Fitting a nanobody to a greasy, acidic patch on a gp6-like connector protein

How do you cover a surface that is part oil and part acid? Hydrophobic side chains favor burial, while carboxylates are costly to bury without a polar partner. This site on a phage gp6-like head-tail connector family protein from Piscirickettsia mixes the two. Every structure and binding outcome here is a computer prediction, not a measurement.

The target: MIDLTRLKSHLRIEDHSEDDYLEFILAAALQAAEDYLDRVIVNNTDDLEAIENSVLINKSIEIAILMSAGHFYENRESTSTLTVKEVPMSTHFLLNPHRYLSV

The starting nanobody: QVQLQESGGGLVQAGGSLRLSCAASGRKVPIWHMGWFRQAPGKEREFVAAINLVFDSTYDADSVKGRFAISRDNAKNTVYLQMNSLKPEDTAVYYCAAVANYITNFEPSLFDYWGQGTQVTVSS

The two are predicted to dock like this:
């Protein structure tokens, strides 16, 4: 799945000084993507079968999560954003095809 | 309802090794962290090691760093604790625990699901 190494490469971060914070925002970005999708993002077929309304991670979802985490990282001085965790509008194109639709 | 079952405990001589396993079943929710706690007689339950199942990050208590390693299989069904260079002080009941939320502090009260525990006894 997405890990800290991928996020750090995305942000061009080479040291370890912010690893705890970066993991926190990566978790927040994943949670924000799940909220947008109204689905649980999983990384294996066993979980896909076991968890209702889940979706297997793919490149579109992965990039959307990385973009969201990058957005949170660049805007971390906005203290109000710690209580409102939404994916950037620019990620909607990547996520919309995977949103849950009840029939 | 997540169910956790530990295995691999037992009696071992100081300096020896054991590998504990924790199998998770009955999942209806995503599990963010799985880990191990231990409780020696007369002491409080203490954190040993954890793994983030989403990011594969691992965390170790200072008392076991370099001696214990937490890992998981690729199917995310089982988490392992490899215990090397065991000391009598490691004698305890070891509990597997899991939580469905991202957490930054590995306090027992934050974990939602617990196994029954497995005894590890290290003789001198």
């Amino acid at each position: 799945m997405i890990d800290l190494t991928r996020l750090k490469s995305h942000l061009r971060i080479e040291d370890h000084s912010e690893d705890d914070y970066l993991e926190f925002i990566l978790a927040a970005a994943l949670q924000a993507a799940e909220d947008y999708l109204d689905r649980v993002i999983v990384n294996n077929t066993d979980d896909l079968e076991a968890i209702e309304n889940s979706v297997l991670i793919n490149k579109s979802i992965e990039i959307a999560i990385l973009m969201s985490a990058g957005h949170f990282y660049e805007n971390r001085e906005s203290t109000s954003t710690l209580t409102v965790k939404e994916v950037p509008m620019s990620t909607h194109f990547l996520l919309n095809p995977h949103r849950y639709l009840s029939v | 309802q997540v169910q956790l079952q530990e295995s691999g405990g037992g009696l071992v001589q100081a300096g020896g090794s054991l590998r504990l396993s924790c199998a998770a079943s009955g999942r209806k929710v995503p599990i963010w962290h799985m880990g191990w706690f231990r409780q020696a007689p007369g002491k409080e339950r203490e954190f040993v090691a954890a793994i983030n199942l989403v990011f594969d990050s691992t965390y170790d208590a200072d008392s076991v760093k370099g001696r214990f390693a937490i890992s998981r299989d690729n199917a995310k069904n089982t988490v392992y604790l490899q215990m090397n260079s065991l000391k009598p002080e490691d004698t305890a009941v070891y509990y597997c625990a899991a939580v469905a939320n991202y957490i930054t502090n590995f306090e027992p009260s934050l974990f939602d699901y617990w196994g029954q525990g497995t005894q590890v006894t290290v003789s001198s």

Numbering runs sequentially along each chain, not by an antibody scheme. In the binder's CDR1 loop, Arg27 forms a salt bridge with target Asp47, Pro30 rests on target Val40 and Ile51, and Trp32 covers target Ala27 and Leu30. In CDR2, Val54 touches target Met1, and Phe55 lies against the target's helical Glu23, Leu26 and Ala27. Binder Ser57, Tyr59 and CDR3's Tyr102 hydrogen-bond to that glutamate, and Tyr102 also lies on target Phe24 and Ala27.

All swaps are in the binder. Each variant is compared with the parent sequence, the best design so far, which changes only when a variant beats it.

Problem: What does Phe55→Tyr/Ser57→Asn do in CDR2?

Solution: Predicted binding is weaker, and the model cannot place the nanobody reliably. The added hydroxyl may sit poorly near target Leu26, or asparagine may miss serine's bond to target Glu23.

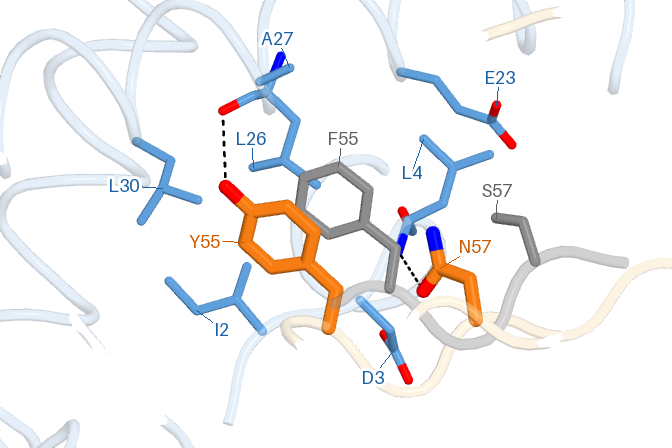
Phe55→Tyr/Ser57→Asn near target Glu23, Leu26 and Ala27, with old side chains gray, new ones orange and target residues blue. The close-ups each come from a single predicted structure, whose polar contacts are dashed; the discussion ignores those that don't recur across predictions.

Problem: How does Asp56→Asn/Ser57→Thr fare in the same loop?

Solution: It outperforms in silico and becomes the parent sequence. Asp56 had no lasting contact, whereas Asn56 touches target Met1. Thr57 keeps the hydrogen bond to target Glu23 and also nestles against it, while binder Phe55 gains target Ile2. Shedding a negative charge near an acidic surface may help, as may threonine's methyl group.

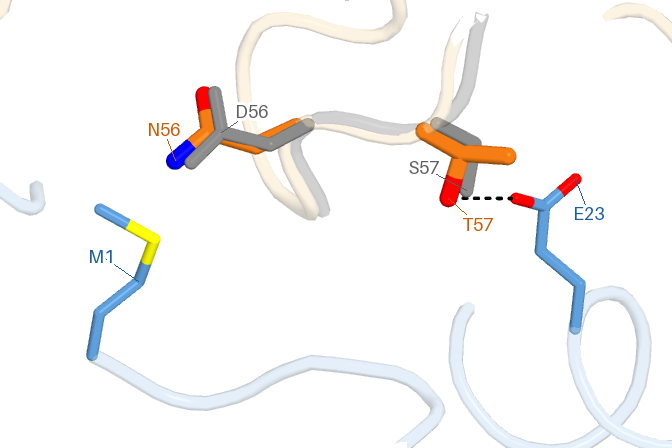
Asp56→Asn/Ser57→Thr beside target Met1 and Glu23.

Problem: What follows from Trp32→Gln/Asn52→Leu, in CDR1 and CDR2?

Solution: Predicted affinity is much lower, with no dependable pose. Asn52 only grazed target Glu23, so the likelier cost is losing tryptophan's broad ring over target Ala27 and Leu30.

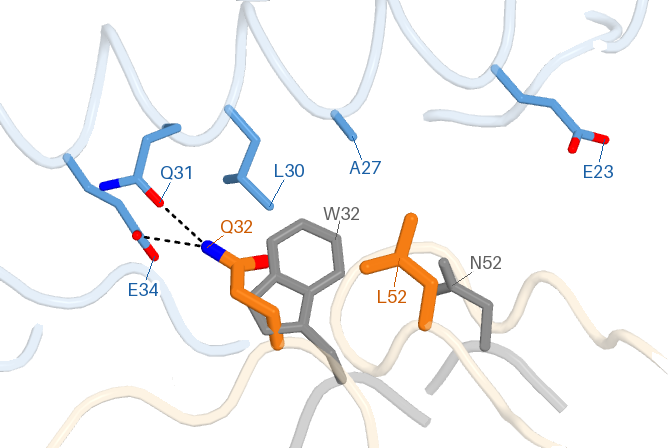
Trp32→Gln/Asn52→Leu near target Glu23, Ala27 and Leu30.

Problem: What about Lys28→Gly/Trp32→Asp in CDR1?

Solution: This variant is far less likely to bind, by the model, and its placement is uncertain. Lys28 merely brushed target Ala50 and Ile51. Aspartate replaces a ring on hydrophobic surface with a charge, and both swaps make the binder more negative, plausibly a liability here.

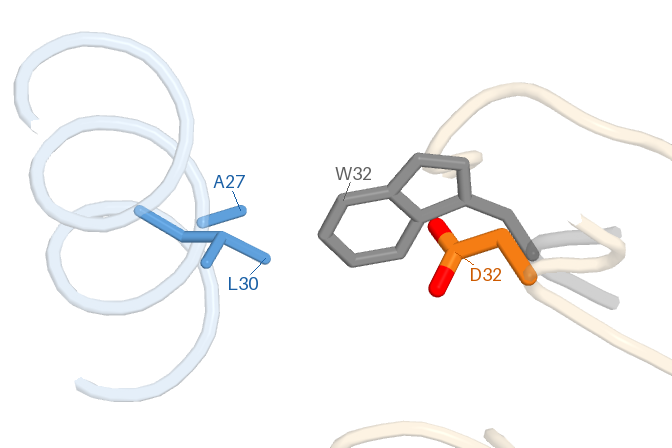
Trp32→Asp with target Ala27 and Leu30.

Problem: Where does Thr57→Leu/Tyr59→Leu take CDR2?

Solution: It underperforms badly in silico, and no clear binding mode emerges. Both original hydroxyls bonded to target Glu23. Leucine cannot, which probably leaves the carboxylate short of partners.

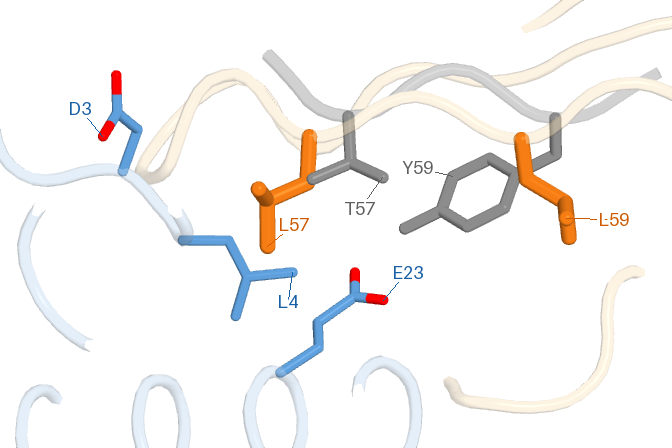
Thr57→Leu/Tyr59→Leu near target Glu23.

Problem: What comes of changing rings in CDR2 and CDR3 with Phe55→Trp/Tyr102→His?

Solution: Predicted binding is far weaker, and the pose is unresolved. In the parent sequence, Phe55 fits among target Ile2, Asp3, Glu23, Leu26, Ala27 and Leu30. Tryptophan may be too bulky there, and histidine too short to copy tyrosine's bond to target Glu23.

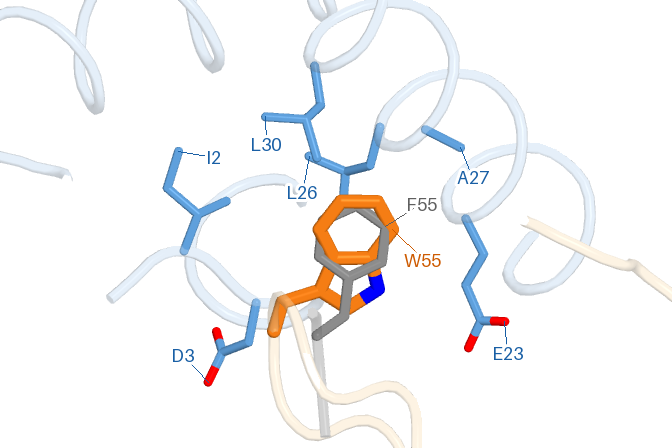
Phe55→Trp among target Ile2, Leu26, Ala27 and Leu30.

Problem: How does Val29→Ala/Phe55→Val play out in CDR1 and CDR2?

Solution: Predicted affinity drops sharply, leaving no trustworthy pose. Val29 hardly reached target Ile51, so suspicion falls on position 55, where valine probably cannot span the ring's contacts.

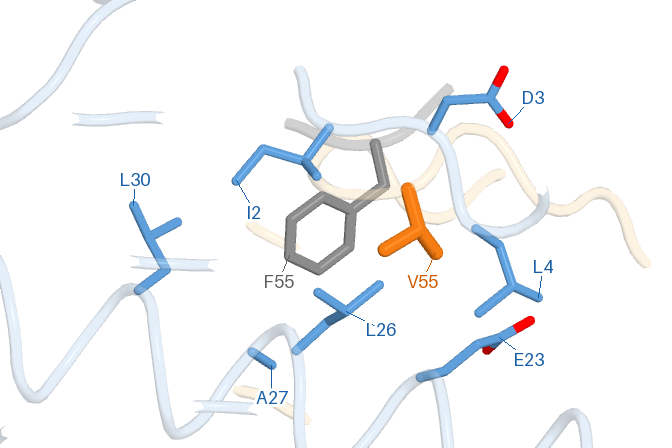
Phe55→Val near target Ile2, Leu26 and Ala27.

Problem: And Arg27→Ile/Phe55→Gly, in the same loops?

Solution: By the model, binding is much less likely, and the docking is unreliable. Isoleucine cannot form arginine's salt bridge with target Asp47, and glycine offers no side chain to the helix. Either loss could be responsible.

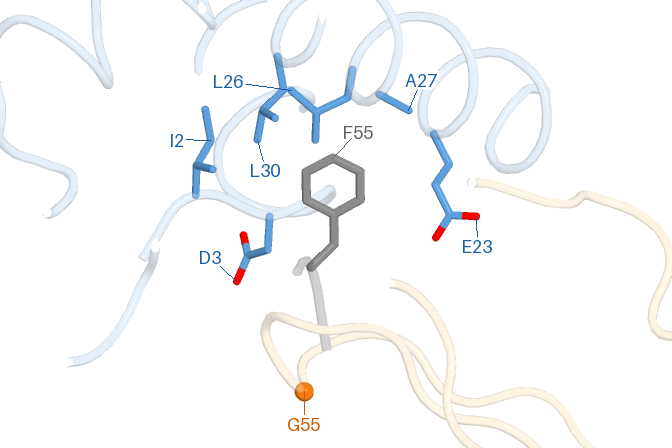
Phe55→Gly, laid onto the parent sequence's pose, near target Leu26, Ala27 and Leu30.

Problem: What is the effect of Asn52→Tyr/Phe55→Trp in CDR2?

Solution: The variant heavily underperforms in silico and finds no convincing position. Enlarging both the marginal contact with target Glu23 and the ring against target Leu26 may crowd the loop.

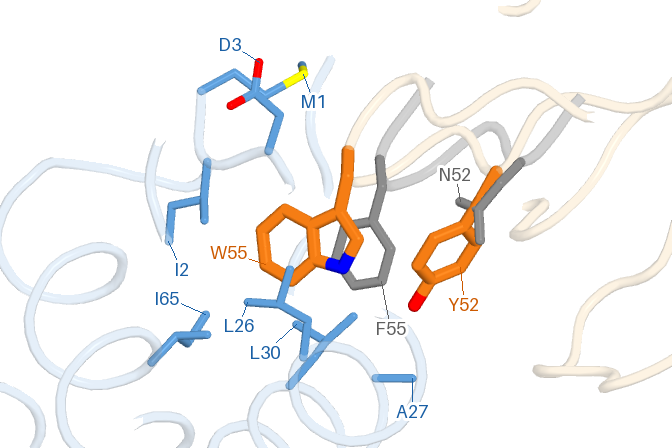
Asn52→Tyr/Phe55→Trp near target Ile2, Leu26 and Leu30.

Problem: What does Arg27→Lys/Tyr102→Ile bring to CDR1 and CDR3?

Solution: Much weaker predicted binding, without a credible pose. Lysine keeps a charge that could pair with target Asp47. Isoleucine, however, has neither tyrosine's hydroxyl for target Glu23 nor its ring for target Phe24, making it the stronger suspect.

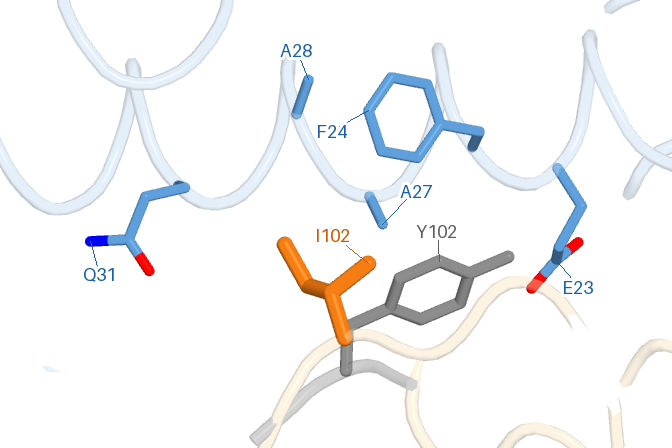
Tyr102→Ile near target Glu23, Phe24 and Ala27.

Problem: How does the model receive Phe55→Ile/Tyr102→Ala, in CDR2 and CDR3?

Solution: Predicted affinity is far lower, and the geometry is in doubt. Both rings that lay against target Glu23 and Ala27 are gone, and the smaller replacements presumably leave gaps.

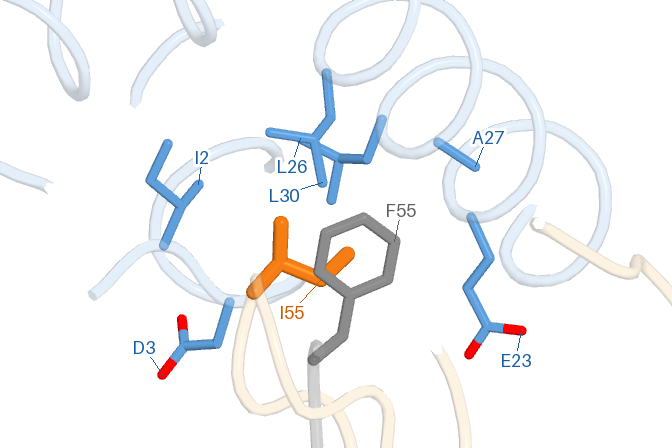
Phe55→Ile with target Glu23, Leu26 and Ala27.

Problem: What about Phe55→Ile/Tyr102→Trp at those positions?

Solution: This too is far less likely to bind, by the model, with no settled pose. A large ring at 102 does not rescue the variant. Tryptophan may miss tyrosine's bond to target Glu23, or the shared isoleucine may be damaging enough alone.

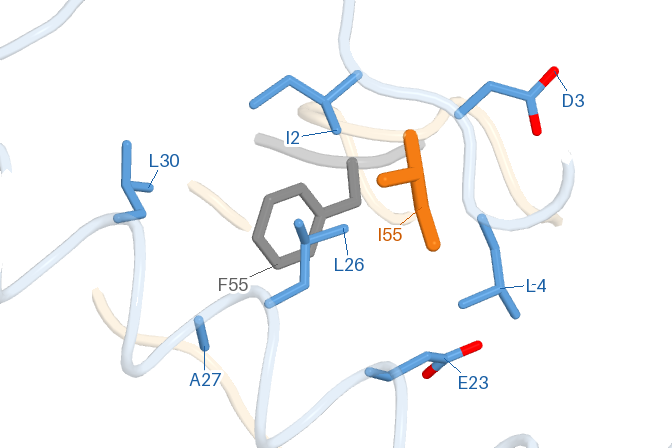
Phe55→Ile near target Ile2, Leu26 and Leu30.

Problem: What happens with Pro30→Arg/Glu107→Asp, in CDR1 and CDR3?

Solution: Predicted binding is much stronger, and this becomes the parent sequence. Arg30 keeps proline's contacts with target Val40 and Ile51, adds a salt bridge to target Glu34, and hydrogen-bonds to the backbone of target Ile41. Its hydrocarbon stem suits the greasy surface, and its charged tip suits the acid nearby. Position 107 has no persistent contact before or after, so arginine is the likelier cause, though it is not tested alone.

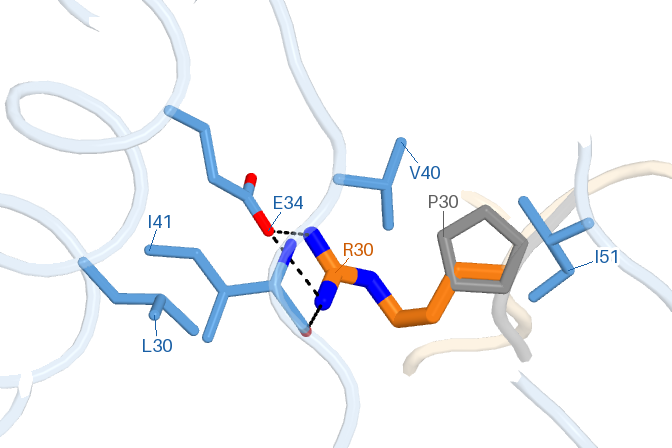
Pro30→Arg with target Glu34, Val40, Ile41 and Ile51.

Problem: How does Val54→Tyr/Tyr102→Asn compare, in CDR2 and CDR3?

Solution: It underperforms by a wide margin in silico. Val54, which in this parent sequence makes a backbone hydrogen bond to target Asn43, gives way to a tyrosine that touches target Leu30, Ile41 and Val42 and bonds to Ile41's backbone. But Asn102 retains only target Ala27, losing Glu23 and Phe24. Binder Arg30 also leaves target Ile51, and Phe55 leaves target Asp3. New hydrogen bonds from binder Leu53 and Asn77 apparently cannot compensate.

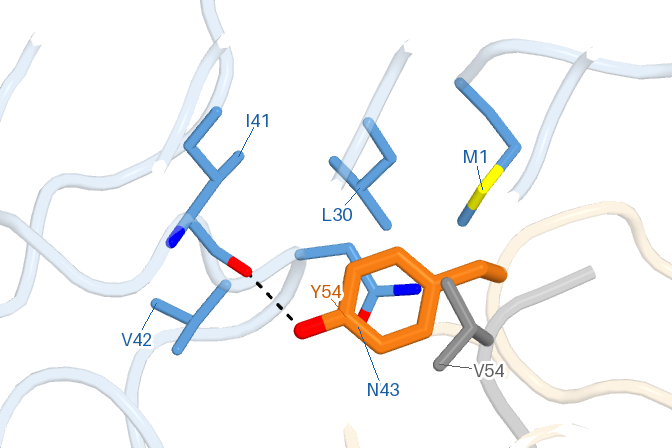
Val54→Tyr near target Leu30, Ile41, Val42 and Asn43.

Problem: What results from Arg27→Gln/Phe55→Leu in CDR1 and CDR2?

Solution: Predicted affinity is lower. The salt bridge to target Asp47 becomes a neutral hydrogen bond, and Leu55 holds target Leu26 and Ala27 but loses Ile2, Asp3 and Glu23. Binder Thr57 and Tyr102 lose their bonds to target Glu23, and Arg30 slips off target Ile51. The Leu53 and Asn77 bonds reappear, suggesting a shifted fit.

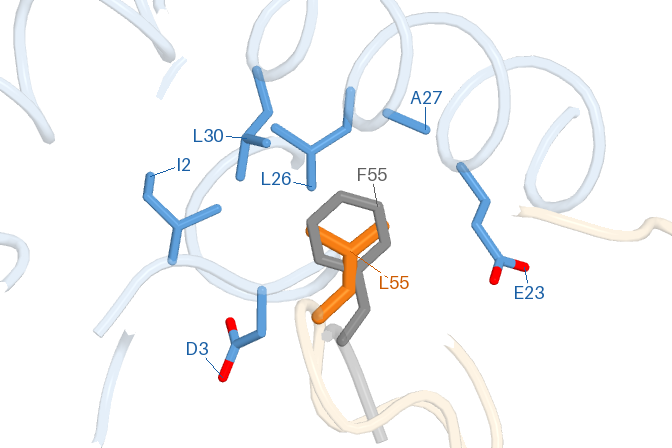
Arg27→Gln's companion swap, Phe55→Leu, beside target Ile2, Leu26 and Ala27.

Problem: What does Phe55→Tyr/Thr57→Leu do within CDR2?

Solution: The model finds it much less likely to bind. Tyr55 keeps target Ile2 and Leu26, adding Met1 and a bond to Leu26's backbone, but gives up Asp3, Glu23 and Ala27. Leu57 touches target Glu23 without hydrogen-bonding, and binder Arg30 loses target Ile51. Hydrocarbon seems a poor substitute for a hydroxyl beside this acid.

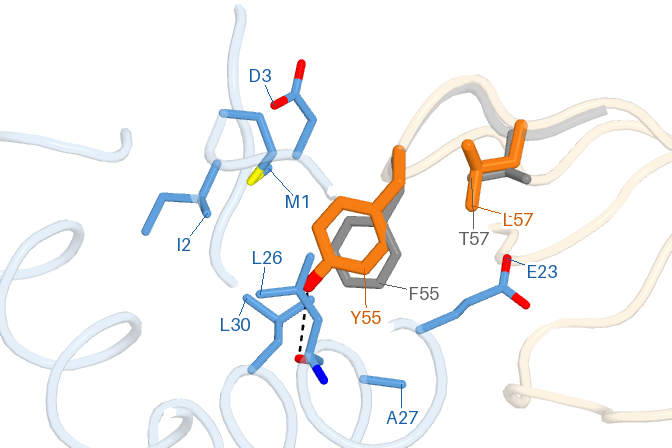
Phe55→Tyr/Thr57→Leu near target Met1, Glu23 and Leu26.

Problem: How about His33→Tyr/Asn52→Thr, in CDR1 and CDR2?

Solution: Predicted binding weakens, and the swapped residues' contacts do not explain why. Position 33 still makes no stable contact, and 52 still only skims target Glu23. The effect may be indirect: despite gaining the Leu53 and Asn77 bonds, the binder loses Phe55's contact and Tyr102's hydrogen bond with that glutamate.

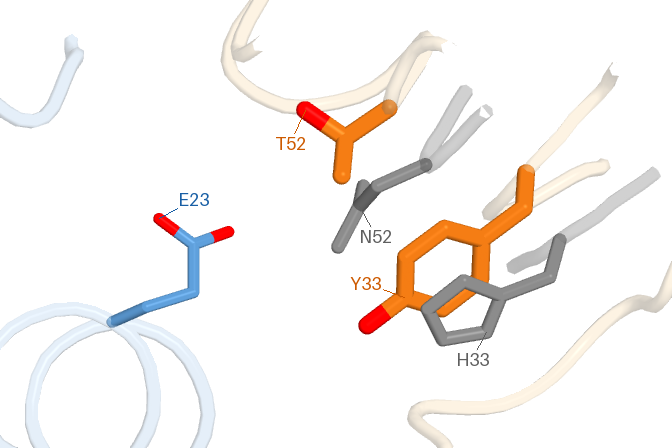
His33→Tyr/Asn52→Thr with target Glu23.

Problem: What is the outcome of Trp32→Ser/Tyr102→Leu, in CDR1 and CDR3?

Solution: Predicted affinity falls steeply. Trp32 covered target Ala27, Leu30 and Gln31, whereas serine holds none of them, and Leu102 keeps only target Ala27. Binder Arg30 and Phe55 shed contacts too, while the Leu53 and Asn77 bonds return. The smaller side chains appear to leave the helix poorly covered.

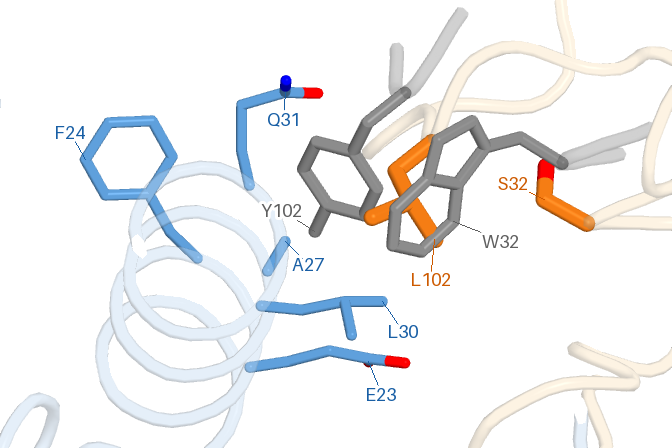
Trp32→Ser/Tyr102→Leu near target Glu23, Phe24, Ala27 and Leu30.

The best design carries Pro30→Arg/Asp56→Asn/Ser57→Thr/Glu107→Asp. Its predicted binding is far stronger than the starting nanobody's, though the modelled interface is only moderately confident.

Its sequence: QVQLQESGGGLVQAGGSLRLSCAASGRKVRIWHMGWFRQAPGKEREFVAAINLVFNTTYDADSVKGRFAISRDNAKNTVYLQMNSLKPEDTAVYYCAAVANYITNFDPSLFDYWGQGTQVTVSS

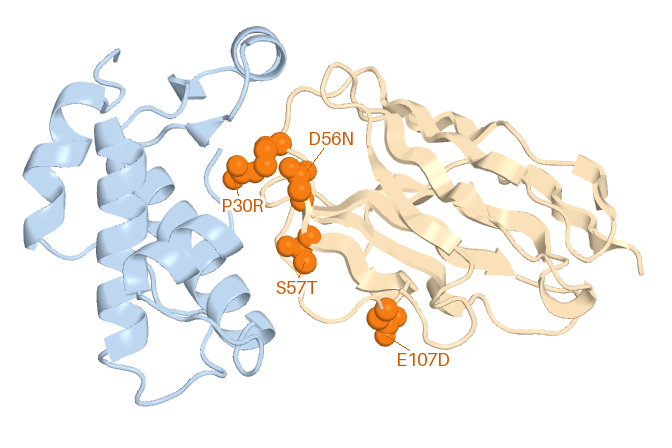
The final complex, with the target pale blue, the binder pale orange and side chains that differ from the start as orange spheres.

So what does this target want? The predictions favor binder Trp32, Phe55 and Tyr102 as aromatic cover for the helix around target Ala27. They favor hydroxyls at binder 57, 59 and 102 for target Glu23, with threonine at 57 beside a neutral Asn56. They also favor arginines at binder 27 and 30, paired with target Asp47 and Glu34, the latter arginine also lying across target Val40 and Ile51.

Because swaps come in pairs, individual roles remain inferences. Still, the predictions argue against shrinking or replacing those rings, even with other aromatics, against putting leucine where a hydroxyl meets the glutamate, and against trading these central contacts for extra hydrogen bonds at the edge.